# A nanobody against an actinomycete restriction endonuclease

Target sequence, possibly a single domain of the enzyme: MAQVDPSVRPASLRDVECLWLTAMTESADCVYFSLAGYAEEARARADQLRVPLFVLDLTGTPQPVNAMADALDAGDA

Starting nanobody: QVQLVESGGGSVQAGGSLRLSCAASGRTSSIIMMAWFRQAPGKERENVAVIVWDDGYAYYAESVKGRFTISRDNAKNTVYLQMNSLKPEDTAVYYCAALDPDYSDSYNPRDLFYWGQGTQVTVSS

The site was largely helical. One stretch of the target presented Arg14, Glu17, Trp20, Leu21 and Met24, another Arg45, Gln48 and Leu49, followed by Arg50 in a loop, and Met68 lay on a further helix. The nanobody met it with all three binding loops, CDR1 to CDR3. Numbering runs sequentially along each chain rather than by an antibody scheme.

All structures and binding changes here were computed, not measured. The starting nanobody served as the first working design, and each mutation refers to the binder.

## CDR3 beside target Arg50

With Ser104 to Lys, predicted affinity held steady. Serine and lysine both hydrogen-bonded to target Arg50 through their backbone, which probably left the side chain free to vary. Ser104 stayed.

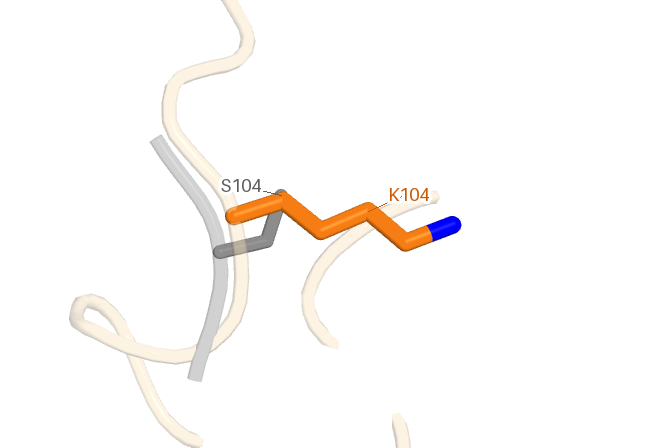
Ser104 to Lys, with the old side chain gray and the new one orange; target residues, blue in the close-ups, are too distant to be drawn here. These views use one predicted model apiece and draw its polar contacts as dashes; the text follows the consensus of the predictions, so the two can differ.

The Ser106 to Asn variant was predicted to keep the working design's affinity. Serine's backbone had bonded to target Arg50, whereas asparagine made no lasting contact. That bond appeared dispensable, but the mutation offered no gain and was not kept.

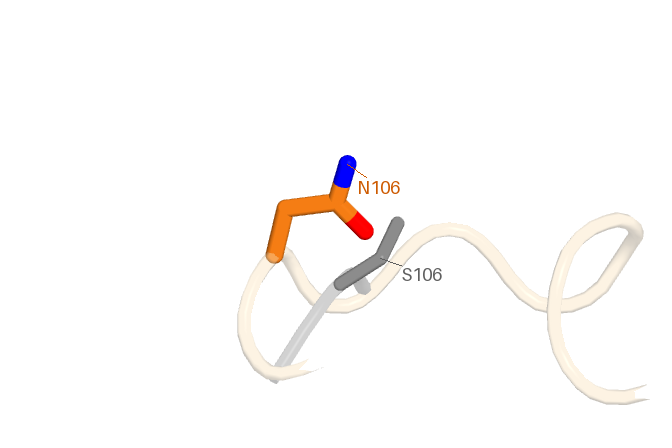
Ser106 to Asn, with no target residue near enough to be drawn.

## CDR2 at target Arg14 and Arg45, with CDR3

Asp55 to Ile, Tyr57 to Arg and Tyr107 to Phe together made modelled binding far worse. Asp55 had formed a salt bridge with target Arg14, Tyr57 had lain against that arginine, and Tyr107 against target Met68. The variant could not be placed reliably, so its contacts were unknown. Removing a negative charge and adding a positive one near Arg14 was a plausible cause, and the design was dropped.

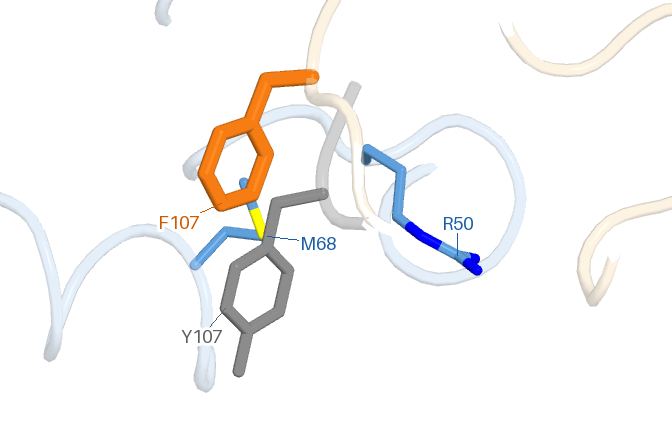
Tyr107 to Phe, laid onto the earlier design's pose, with target Arg50 and Met68.

Under Asp55 to Ile, Tyr107 to Asn and Phe113 to Leu, predicted affinity fell sharply. Again the binding position was uncertain. The mutations removed the acid facing target Arg14, the ring on target Met68 and the ring on target Trp20 and Met24. Any of these could have mattered, and none was adopted.

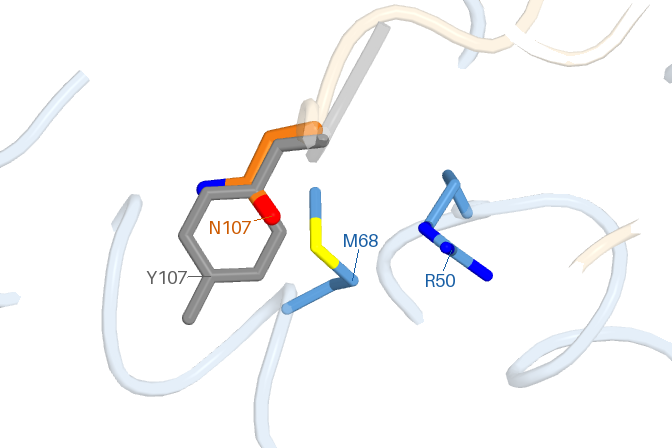
Tyr107 to Asn, with target Arg50 and Met68.

The Asp54 to Thr variant was expected to bind about as well as the working design. The salt bridge to target Arg45 gave way to a glancing contact. Exposed ion pairs often contribute little because water competes for both charges, which may have applied here. Asp54 remained.

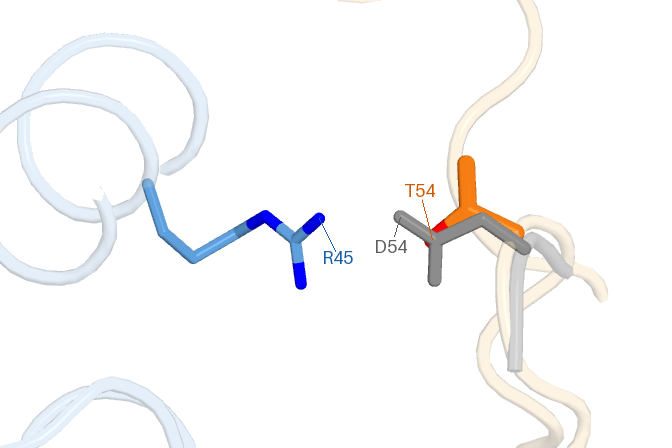
Asp54 to Thr, with target Arg45.

## CDR1 and CDR3 around target Gln48 and Leu49

Met33 to Leu left modelled binding essentially unchanged. Methionine had reached target Glu17, Trp20 and Leu49. The shorter leucine kept only Trp20, but binder Ile32 picked up Leu49, perhaps compensating. Met33 was retained.

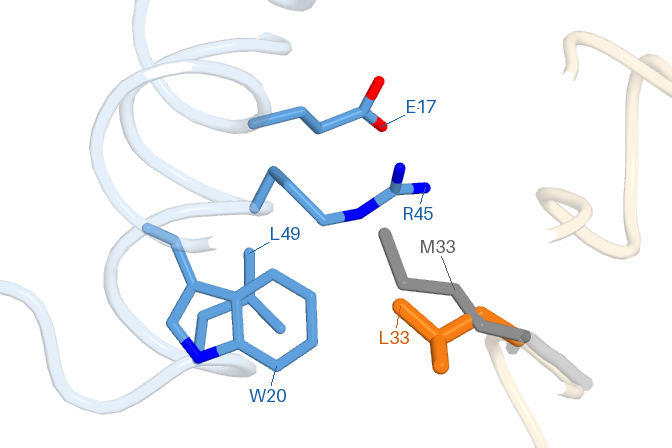
Met33 to Leu, with target Glu17, Trp20, Arg45 and Leu49.

With Ile32 to Thr and Leu112 to Ile, predicted affinity went down. Ile32 had rested on target Gln48 and Leu112 on target Arg50, and the variant had no dependable placement. Threonine offers less nonpolar surface and isoleucine branches closer to the backbone, so either might have spoiled the fit. Both were discarded.

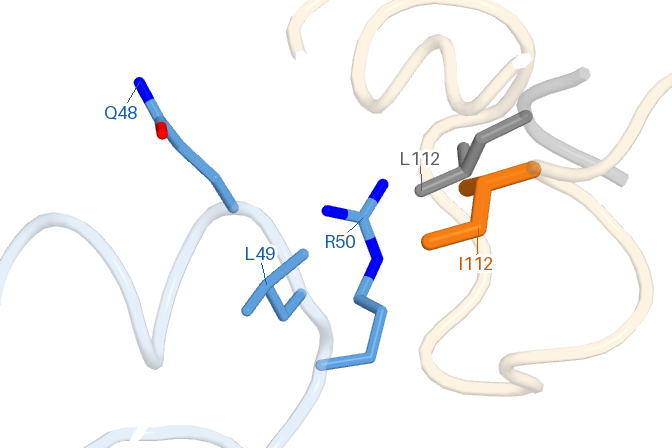
Leu112 to Ile, with target Gln48, Leu49 and Arg50.

## The flanks at target Arg14 and Arg50

The variant pairing Tyr57 to Asp with Leu112 to Tyr was predicted to lose much of its affinity. No trustworthy arrangement emerged to explain why. An acid might seem suited to target Arg14, but it cost the ring that had covered that residue, while tyrosine may have been too bulky beside target Arg50. The working design was unchanged.

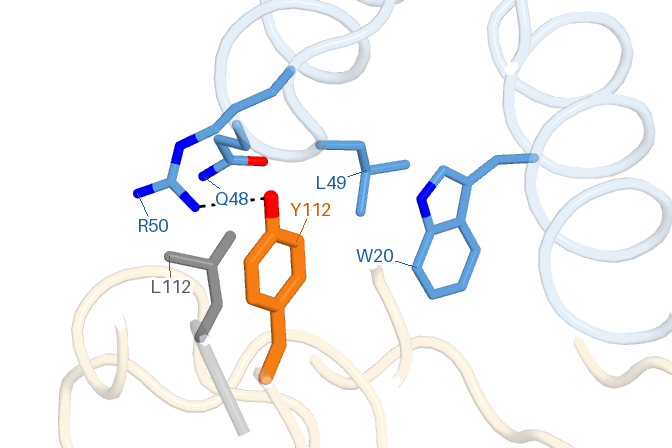
Leu112 to Tyr, with target Trp20, Gln48, Leu49 and Arg50.

Asp55 to Tyr with Ser106 to Thr worsened modelled binding. Tyr55 gave up the salt bridge to target Arg14, instead touching target Leu13 and hydrogen-bonding to target Glu17. Thr106 preserved the backbone bond to target Arg50. The lost ion pair was therefore the likelier cause, though it was not tested alone. Neither mutation was kept.

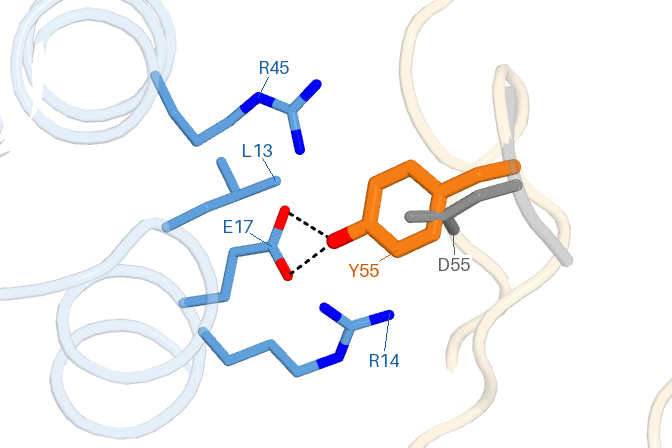
Asp55 to Tyr, with target Leu13, Arg14, Glu17 and Arg45.

## Around target Trp20 and Met24

Under Asp55 to Gln, Leu99 to His and Arg110 to Thr, predicted affinity dropped steeply. Leu99 had sat against target Trp20 and Leu49, while Arg110 had only grazed target Met24, Ser27 and Ala28. The new complex was too uncertain to read. A polar histidine in that hydrophobic patch and another loss of the Asp55 charge were both suspects, and the design was set aside.

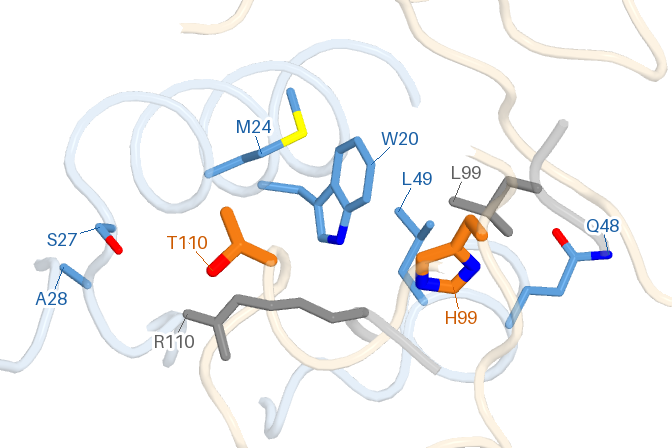
Leu99 to His and Arg110 to Thr, with target Trp20, Met24, Ser27, Ala28, Gln48 and Leu49.

The variant carrying Ser104 to Asp, Pro109 to Phe and Phe113 to Leu was predicted to match the working design. Asp104 kept the backbone bond to target Arg50. Where proline had only brushed the target, Phe109 settled against its Trp20, Met24 and Arg50, but Leu113 lost the old ring's hold on Trp20 and Met24. Elsewhere, binder Arg110 bonded to the backbone of target Ala28, and binder Tyr59 left target Cys18. Gains and losses may have cancelled, and nothing was carried forward.

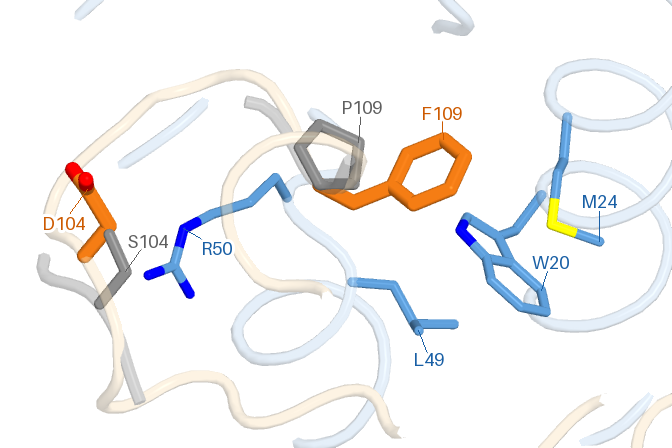
Pro109 to Phe and Ser104 to Asp, with target Trp20, Met24, Leu49 and Arg50.

Met33 to Phe, Tyr59 to Asp and Pro109 to Ser weakened modelled binding. Phe33 added target Leu21 to methionine's contacts, and Ser109 hydrogen-bonded to target Trp20. However, Tyr59 had bonded to target Glu17 and covered Cys18 and Leu21, whereas Asp59 touched only target Thr25. A short acid may have suited this partly hydrophobic surface near Glu17 poorly. Despite additional contacts from binder Ile32, Asn47 and Val50, the design was not adopted.

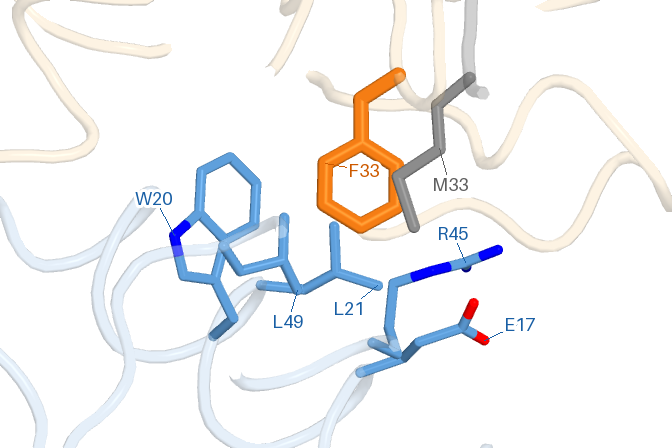
Met33 to Phe, with target Glu17, Trp20, Leu21, Arg45 and Leu49.

## The target's Leu21 and Met68 helices

With Val50 to Leu and Tyr107 to Trp, predicted affinity went up. Binder Val50 had hardly reached target Leu21, while leucine made firm contact with target Trp20. Trp107 extended from target Met68 to Ala71. Both larger side chains plausibly buried more nonpolar surface, though their shares could not be separated. This became the working design.

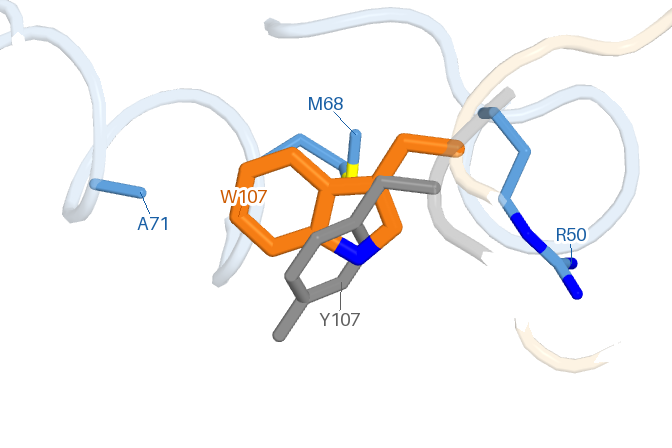
Tyr107 to Trp, with target Arg50, Met68 and Ala71.

The variant combining Leu50 to Val, Tyr59 to Lys and Trp107 to Tyr was predicted to gain affinity. Lys59 traded tyrosine's hydrogen bond to target Glu17 for contact along target Cys18, Leu21 and Thr22. Binder Val50 now met target Trp20 and Leu21, and Tyr107 held both target Met68 and Ala71. Binder Asn47 reached target Met24 and Thr25, and Ile32 reached target Leu49, while Met33 left target Glu17 and Arg110 lost a bond to the backbone of target Met24.

Two mutations were reversions, so Lys59 alone distinguished this design from the start and accounted for its advantage there. Its long, flexible chain may have let the nanobody seat better on the helix, with no salt bridge to Glu17 appearing. This became the working design.

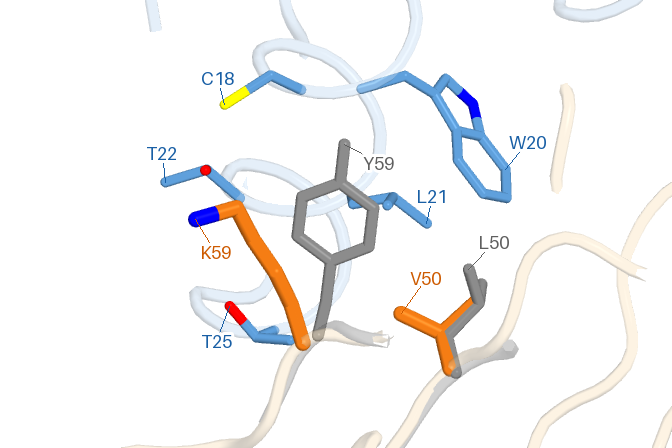
Tyr59 to Lys and Leu50 to Val, the old binder laid onto the new pose, with target Cys18, Trp20, Leu21, Thr22 and Thr25.

Tyr57 to Arg, Asp105 to Tyr and Tyr107 to Arg together greatly worsened modelled binding. Tyr57 had spanned target Arg14, Cys18 and Leu21. Arg57 formed a salt bridge with target Glu17, but lost Cys18 and Leu21 and brought its positive charge close to Arg14. Arg107 kept target Met68 without Ala71, and position 105 remained marginal to target Arg50. Repulsion and poorer packing probably outweighed the new ion pair, and the mutations were dropped.

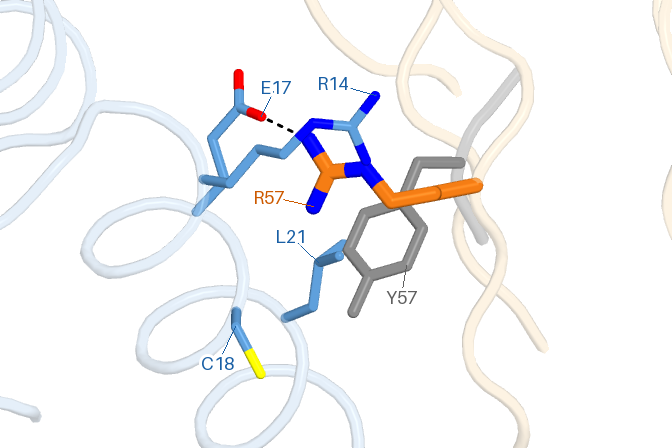
Tyr57 to Arg, with target Arg14, Glu17, Cys18 and Leu21.

## CDR3 between target Trp20 and Arg50

Under Pro109 to Phe, predicted affinity rose. In the working design, proline had rested only on target Arg50, whereas phenylalanine also reached target Trp20 and Met24, apparently filling hydrophobic space between them. Binder Arg110 gained a salt bridge with target Asp29, Val50 reached target Met24 and Tyr107 target Ala67, while Asn47 left target Thr25.

The same mutation had appeared earlier in a design with no net gain. Keeping Phe113 this time may have made the difference, although positions 59 and 104 also differed. Phe109 was carried forward.

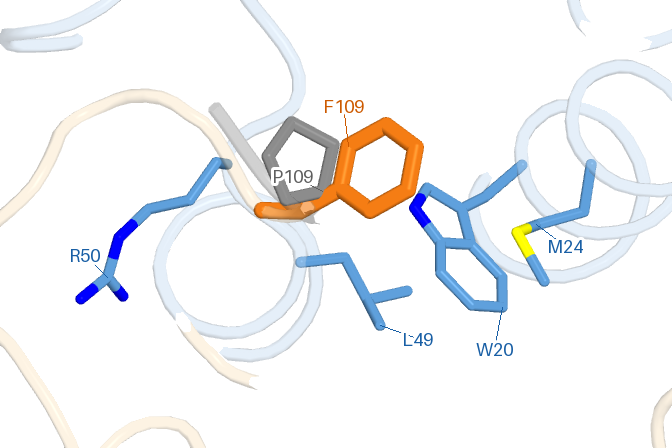
Pro109 to Phe, with target Trp20, Met24, Leu49 and Arg50.

## The resulting interface

The best design overall was this last one: QVQLVESGGGSVQAGGSLRLSCAASGRTSSIIMMAWFRQAPGKERENVAVIVWDDGYAKYAESVKGRFTISRDNAKNTVYLQMNSLKPEDTAVYYCAALDPDYSDSYNFRDLFYWGQGTQVTVSS

It differed from the start only by Tyr59 to Lys and Pro109 to Phe. Its interface was confidently modelled, and its predicted binding was far better than the start's.

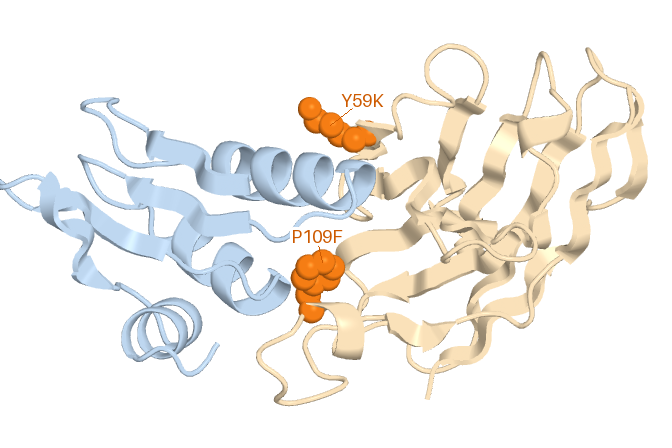
The whole final complex, target pale blue and binder pale orange, with the side chains that differ from the start as orange spheres.

The predictions favored hydrophobic coverage of target Trp20, Leu21, Met24 and Leu49, supplied by binder Met33, Val50, Leu99, Phe109 and Phe113. The clearest preferences were an aromatic ring at 109 and a long lysine at 59, which in the best design lay on target Leu21 and hydrogen-bonded to target Thr22.

With less certainty, because these positions changed only in combination, they favored an acid at binder 55 and tyrosine at 57 facing target Arg14, tyrosine or tryptophan at 107 on target Met68, and Ile32 and Leu112 beside target Gln48 and Arg50. Binder positions 54, 104 and 106 tolerated substitution, as did leucine at 33. Changes to avoid, on the same mixed evidence, were removing the charge at binder 55, putting a charged residue at 57, shortening 59 to an acid, and making 99 or 107 more polar.